Client: A phenylalanine sits in a loop near the C-terminus of my target, a MoaD/ThiS family protein from Actinomycetes. How does my 91-residue minibinder meet that site?

Target: MSAPTISIRYFAGAASAAGRDEELITSPSPSPSLDGVLEHLAAVRPAVSEVLNRCSFLWGGVAVRDRHAPLHLPPEGGTLDILPPFAGG

Starting binder: SKEAQKELKELQDGFQEFLDQMADIQKEKPEAAQEKARKVSKKFEKVLEEMEKFFKRVGGEGLFTYKEIKGIYEYSVKNTQKVIDAKLAAQ

Predicted starting complex, target first:
Amino acid sequence: MSAPTISIRYFAGAASAAGRDEELITSPSPSPSLDGVLEHLAAVRPAVSEVLNRCSFLWGGVAVRDRHAPLHLPPEGGTLDILPPFAGG
Amino acid sequence: SKEAQKELKELQDGFQEFLDQMADIQKEKPEAAQEKARKVSKKFEKVLEEMEKFFKRVGGEGLFTYKEIKGIYEYSVKNTQKVIDAKLAAQ
């Protein structure tokens, strides 16, 4: 029995912190919350922990507003985009 | 500079507004969603032009590039259209 995958895409400073532009993870549960996924990422990649606190997130191209609500995770997998704020000034 | 920080915040707000509006559009009836998606996309294209000018002027390691933001824009529009098409097929 296999768990669905989540494709993580890191942008800008998040990619620098993660040391990669993307990765695949096995979902920690059948219907994880965003916070659940972020806790998993911070646990396996402590270097991203701080930047994740400042990011916006897209699930399947749609902004996630409630970090505690279950994400809809289809059998073929889902995509999480991690978008830090614009660096500048 | 204060001017650059203000511009960056305005661009950030425009980007966030676009993302929020696209999420809201997916909750609309498909006919209204189609029209709203076109208006939101056209408005954000102006923000993209300003982002390109800004990033060329200031540069900076760690900033989103224009191509990254445009790619996210296209991805969001494509996925929103998929939701609209699915709702039309279900009618």

Consultant: The structures and binding effects here are all predicted, and none is measured. That residue, target F86, is surrounded by binder L8, Q12 and F15 from helix 1, M51 from helix 2, and L63, F64 and I69 from helix 3. Helix 3 also lies against target G60 and G61, while the binder loop after helix 1 approaches target V62 and R65.

Client: What does D24N do in that binder loop?

Consultant: It is expected to hurt. Binder D24 forms a salt bridge with target R65, and the mutant cannot be placed reliably. Asparagine is similar in size but neutral, so the charge probably matters.

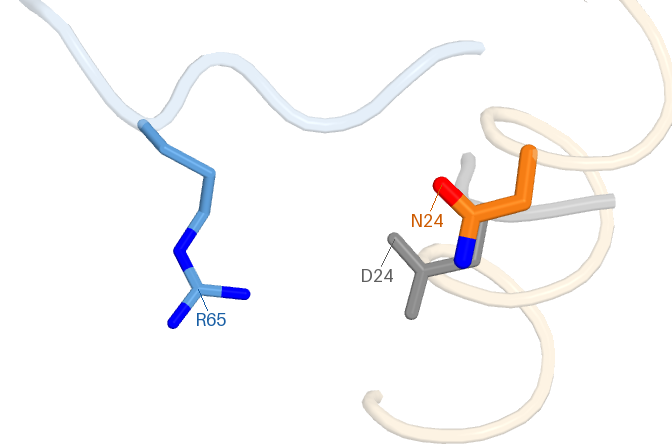
D24N beside target R65, with the old side chain gray, the new one orange and target residues blue. Throughout, dashed lines are the polar contacts of just the one model drawn; some don't hold up in repeat predictions, and the text doesn't count them.

Client: And F64D, in helix 3?

Consultant: That comes out far ahead in the prediction and becomes the parent sequence. Binder F64 rests against target F11, A12, L83, P84 and F86, whereas aspartate has no lasting contact. Elsewhere, binder Q12 gains target A87 and binder A23 gains target A63 and V64, though some other contacts go. Removing the bulky ring may let the binder settle better as a whole.

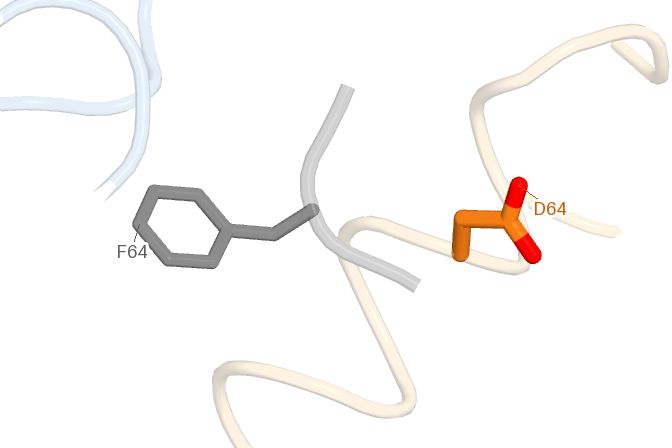
F64D, with the old binder laid onto the new pose and no target residue close enough to draw.

Client: What about S76N, further along that helix?

Consultant: It falls far behind in the prediction. Binder S76 touches target L58 and hydrogen-bonds to the backbone of target G61. With asparagine, no dependable pose emerges, perhaps because the longer side chain fits poorly in this parent sequence.

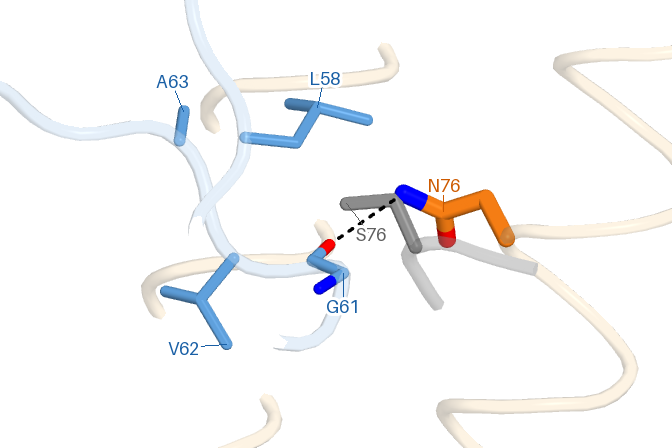
S76N with target L58, G61, V62 and A63.

Client: How does I69Y fare?

Consultant: This edit is expected to hurt badly. Binder I69 lies against target F86, and the mutant has no convincing placement. A large tyrosine may crowd the space that the target's ring occupies.

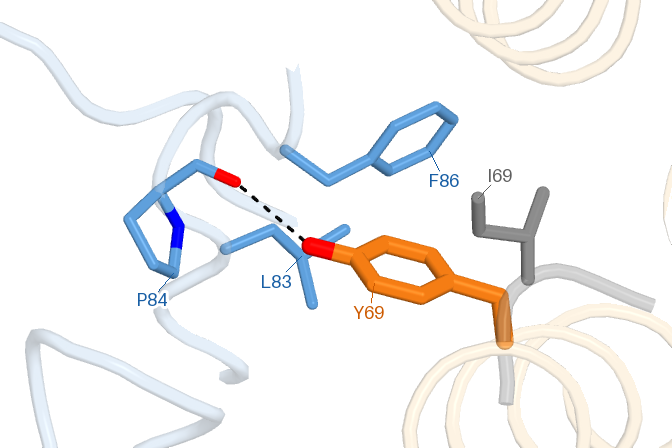
I69Y near target L83, P84 and F86.

Client: And Y75R?

Consultant: The prediction puts it far behind. Binder Y75 covers target L58 and G61, while the arginine mutant's pose is uncertain. A flat ring plausibly suits a leucine and an exposed backbone better than a flexible, charged chain does.

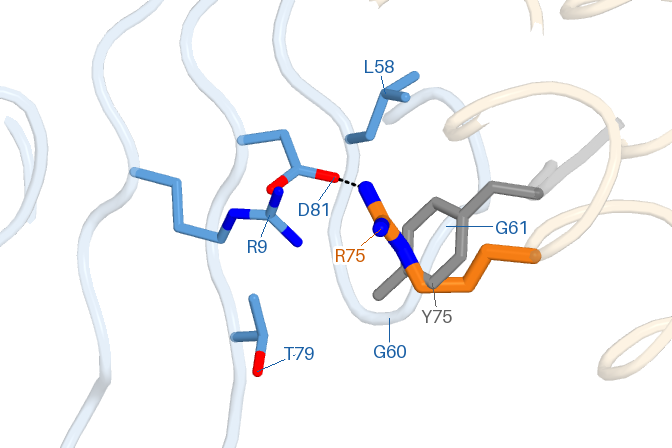
Y75R with target R9, L58, G60, G61, T79 and D81.

Client: What if E68K reverses a charge on helix 3?

Consultant: It comes out about level, so the parent sequence stays. Binder E68 touches target F11, and lysine gives that up, while binder L19 picks up target L83. The glutamate's charge seems dispensable.

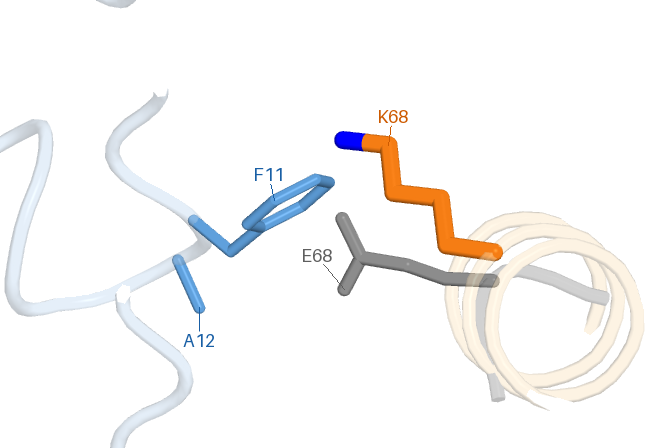
E68K beside target F11 and A12.

Client: And E68M at the same position?

Consultant: Methionine is expected to hurt greatly, although it still meets target F11. Contacts shift elsewhere: binder L11 leaves target F86, and binder A23 trades target A63 and V64 for V62. That rearrangement might be responsible, since the local contact doesn't explain the result.

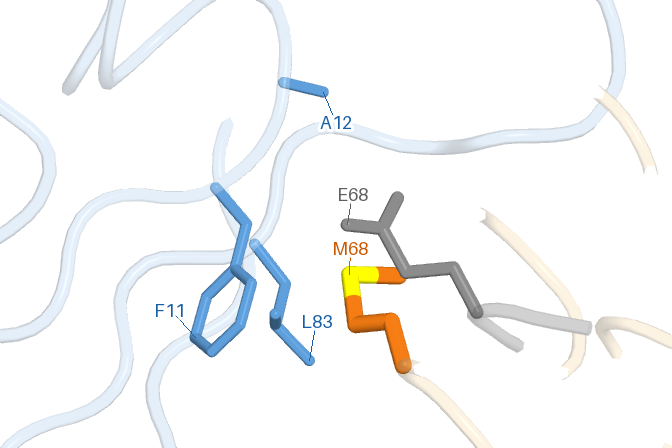
E68M with target F11, A12 and L83.

Client: What happens with Q16Y/D20Y/I69L/Y75K?

Consultant: This mutant lands far behind in the prediction, with no trustworthy pose. In the parent sequence, Q16 hydrogen-bonds to target S56, D20 pairs with the charge of target R65, I69 meets target F86, and Y75 covers target L58 and G61. With all of them changed, no single edit can be blamed.

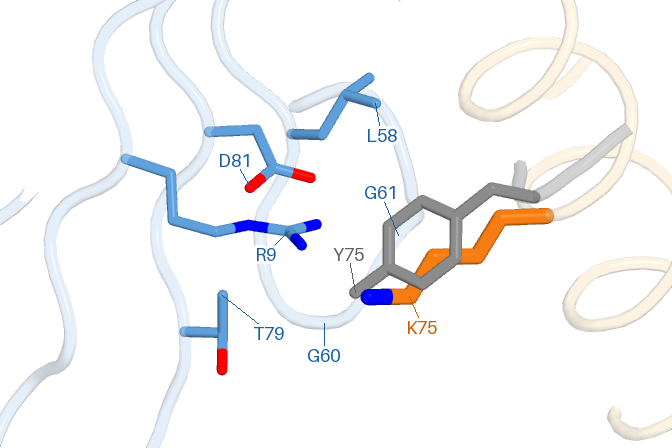
Y75K with target R9, L58, G60, G61, T79 and D81.

Client: How about Q12F, in helix 1?

Consultant: It is expected to hurt severely. Binder Q12 lies along target P85, F86 and A87 and hydrogen-bonds to the F86 backbone. Phenylalanine adds bulk and cannot make that bond, which may be why the mutant finds no clear pose.

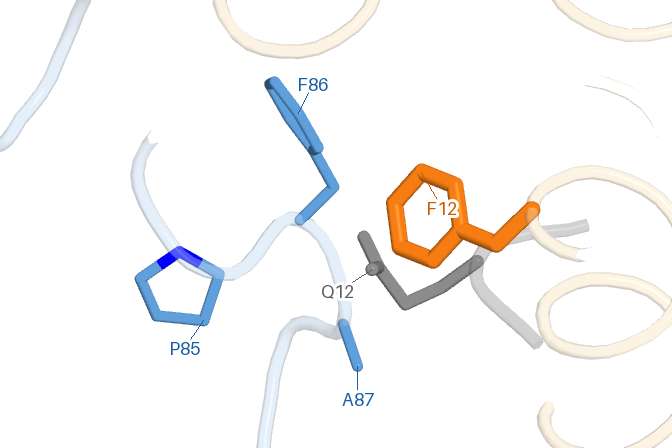
Q12F against target P85, F86 and A87.

Client: And D24Y, back in the loop?

Consultant: That comes out far behind in the prediction. The salt bridge to target R65 disappears, and tyrosine finds no stable partner. Binder K27 no longer sits near the like charge of R65, but any relief appears insufficient. As with D24N, losing the acid is the likely cost.

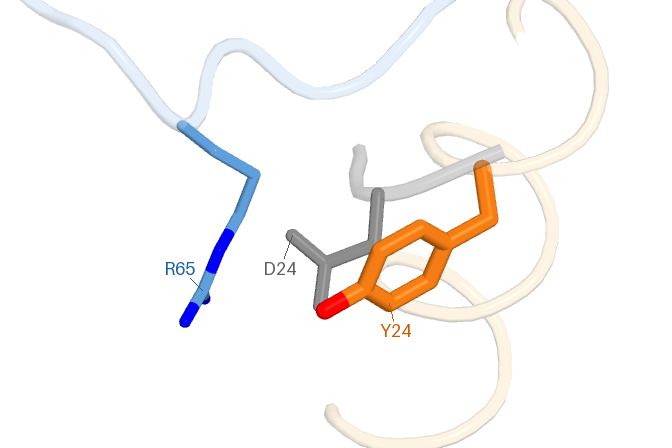
D24Y beside target R65.

Client: What about A23M next door?

Consultant: It is expected to hurt a great deal. Binder A23 tucks against target A63 and V64, and the methionine mutant cannot be positioned with confidence. There is probably room only for a small side chain.

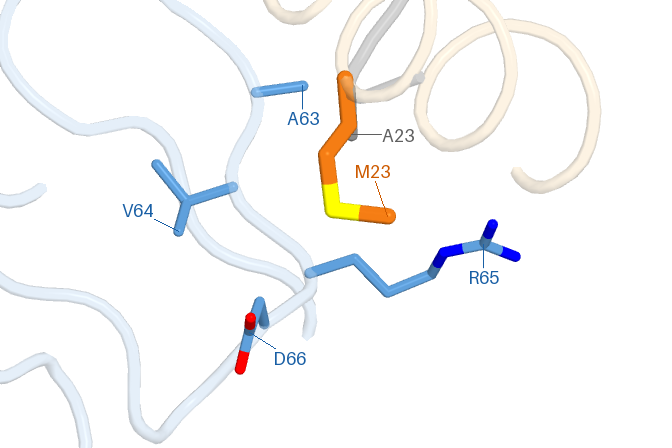
A23M laid onto the earlier design's pose, with target A63, V64, R65 and D66.

Client: How does Q12F/Q26F/I69M/T80L do?

Consultant: The prediction leaves it far behind, without a reliable pose. Binder Q12 and I69 both contact target F86 in the parent sequence, Q26 touches target V62, and T80 only grazes target G61 and V62. Q12F is damaging alone and could account for this, so the other edits remain unjudged.

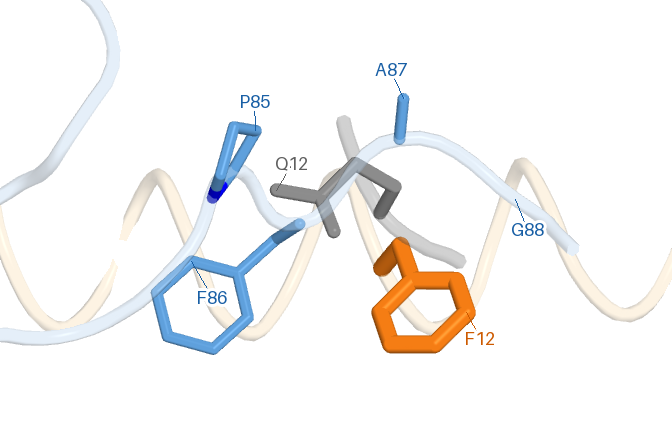
Q12F with target P85, F86, A87 and G88.

Client: And Q12D/Q26D/Q34L/S76N?

Consultant: Together these are expected to help, and the mutant becomes the parent sequence. Binder D12 keeps the packing that glutamine had and hydrogen-bonds to the backbone of target A87 as well as F86. A short carboxylate is well suited to accepting bonds from backbone amides. Binder D26 still touches target V62, and position 34, in helix 2, stays off the interface. Binder N76 keeps the bond to target G61 but loses target L58, while binder L19 gains target S56 and L83.

No edit can take the credit alone. S76N by itself is expected to hurt badly, so its effect seems to depend on the edits around it.

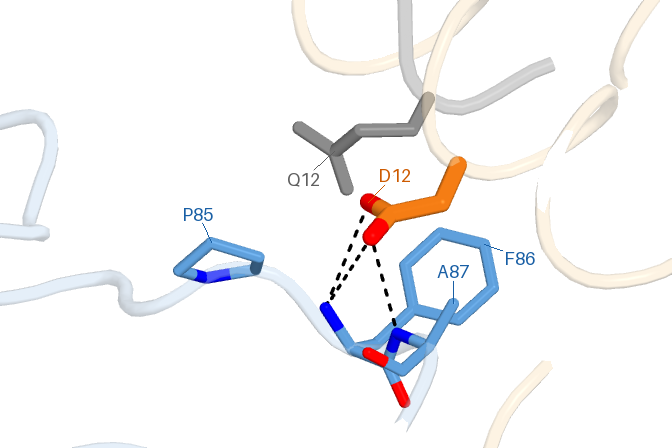
Q12D with target P85, F86 and A87.

Client: From there, what does D12A/Q16E/L34K/Y66L do?

Consultant: It comes out roughly even and is not carried forward. Alanine at binder position 12 still touches target F86 and A87 but loses the hydrogen bonds. Binder E16 keeps the contact with target P85, and positions 34 and 66 remain out of contact. Binder T65, E68 and I72 now reach target F86, which may compensate.

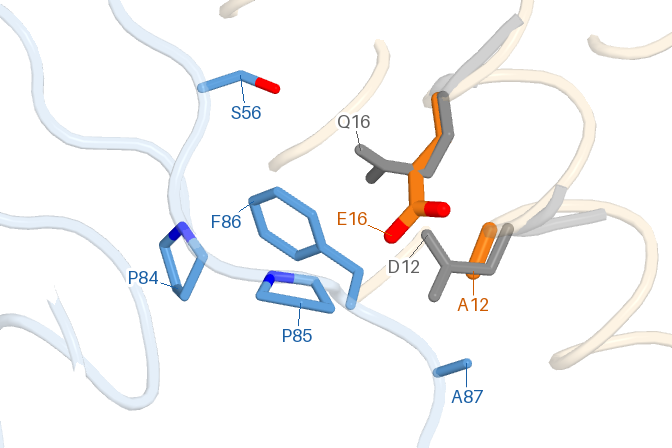
D12A/Q16E with target S56, P84, P85, F86 and A87.

Client: What about E68T?

Consultant: No real change is expected, and the parent sequence stands. Threonine meets target F11 just as glutamate does, again suggesting that the charge is unimportant.

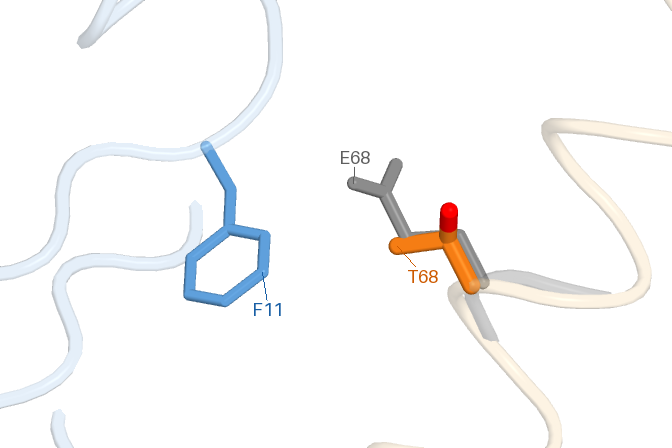
E68T beside target F11.

Client: And D12V?

Consultant: Valine comes out far behind in the prediction, with no settled pose. It cannot reproduce aspartate's bonds to the backbone of target F86 and A87. Alanine lacks them too and is tolerated in combination, so valine's branched shape may add to the problem.

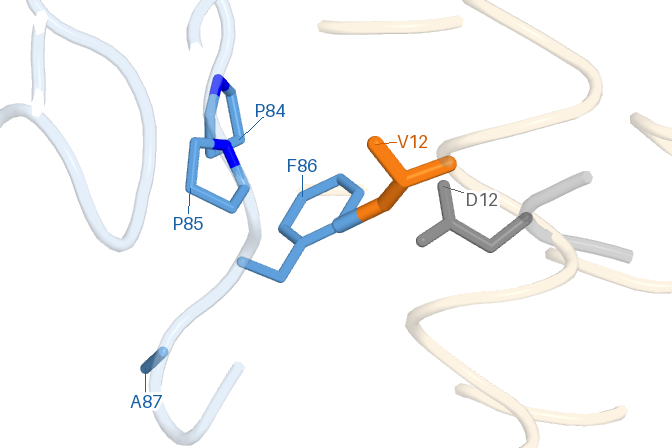
D12V with target P84, P85, F86 and A87.

Client: How does D12S/E45G/G62F/N76V compare?

Consultant: The prediction has it about level, so the parent sequence is kept. Binder S12 preserves the backbone bonds to target F86 and A87. Binder V76 exchanges the bond to target G61 for nonpolar contact with target L58, possibly a fair trade. Binder positions 45 and 62 have no persistent contact before or after.

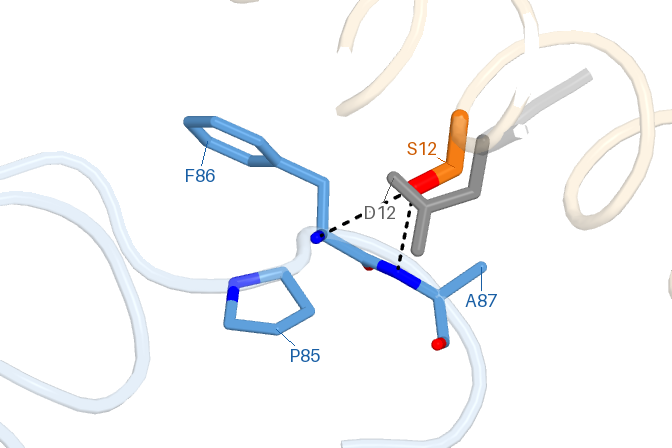
D12S with target P85, F86 and A87.

Client: And D12E/M51L/N76Y/V83L?

Consultant: This set is expected to hurt heavily. Binder E12 retains the backbone bonds, Y76 spreads over target L58, G61, V62 and A63, and binder position 83 still only brushes target V62. However, binder positions 8, 12, 15 and 51 all stop packing against target F86. Loosening the enclosure of that ring probably outweighs the new contacts, though the responsible edit is unclear.

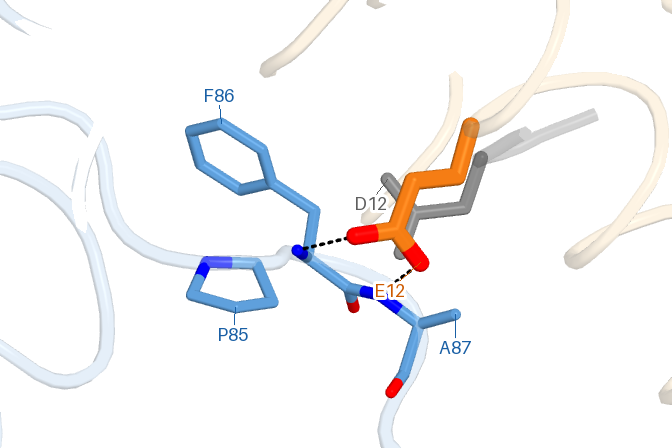
D12E beside target P85, F86 and A87.

Client: What about D12S/K56R/E68T/N76V?

Consultant: It roughly ties in the prediction and is not adopted. Binder S12 touches target F86 and A87 but keeps only the bond to A87. Binder T68 stays on target F11, V76 again swaps target G61 for L58, and binder position 56 remains out of contact. These look like tolerable substitutes.

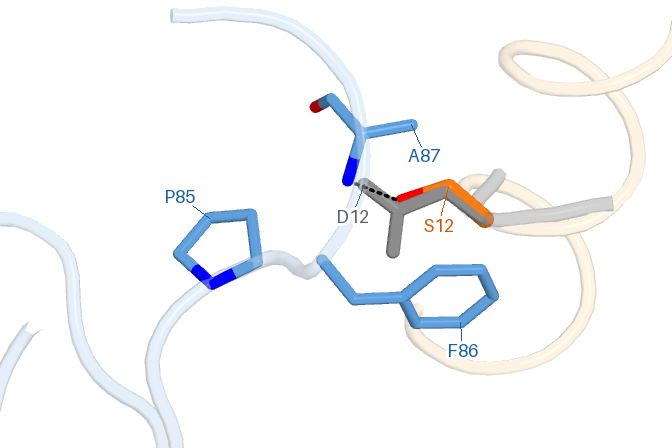
D12S near target P85, F86 and A87.

Client: Which design is best overall?

Consultant: The one carrying F64D and Q12D/Q26D/Q34L/S76N. It comes out far ahead of the start in the prediction, with a confidently modelled interface.

Final binder: SKEAQKELKELDDGFQEFLDQMADIDKEKPEAALEKARKVSKKFEKVLEEMEKFFKRVGGEGLDTYKEIKGIYEYNVKNTQKVIDAKLAAQ

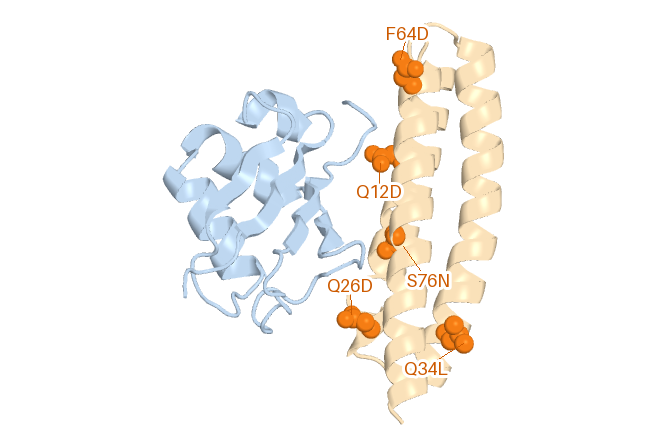
The whole final complex, with the target pale blue, the binder pale orange and side chains that differ from the start as orange spheres.

Client: So what does this target want from a binder?

Consultant: The predictions favor a nonpolar enclosure for target F86, built from binder L8, F15, M51 and I69. Beside it, they favor a short polar residue at binder position 12 that bonds to the target backbone: aspartate, with serine tolerated in combination. Near target R65, they favor keeping binder D20 and D24 acidic and A23 small. On helix 3, binder I72 covers target F11 and L83, Y75 lays a ring on target L58 and G61, and N76 and N79 meet the target's glycine loop. The choice at position 76 depends on context.

They disfavor phenylalanine or valine at binder position 12, methionine at 23 or 68, loss of the acid at 24, tyrosine at 69 and arginine at 75. At binder position 64 they prefer an aspartate that makes no lasting contact to a phenylalanine that makes many, so more contact does not by itself mean better predicted binding.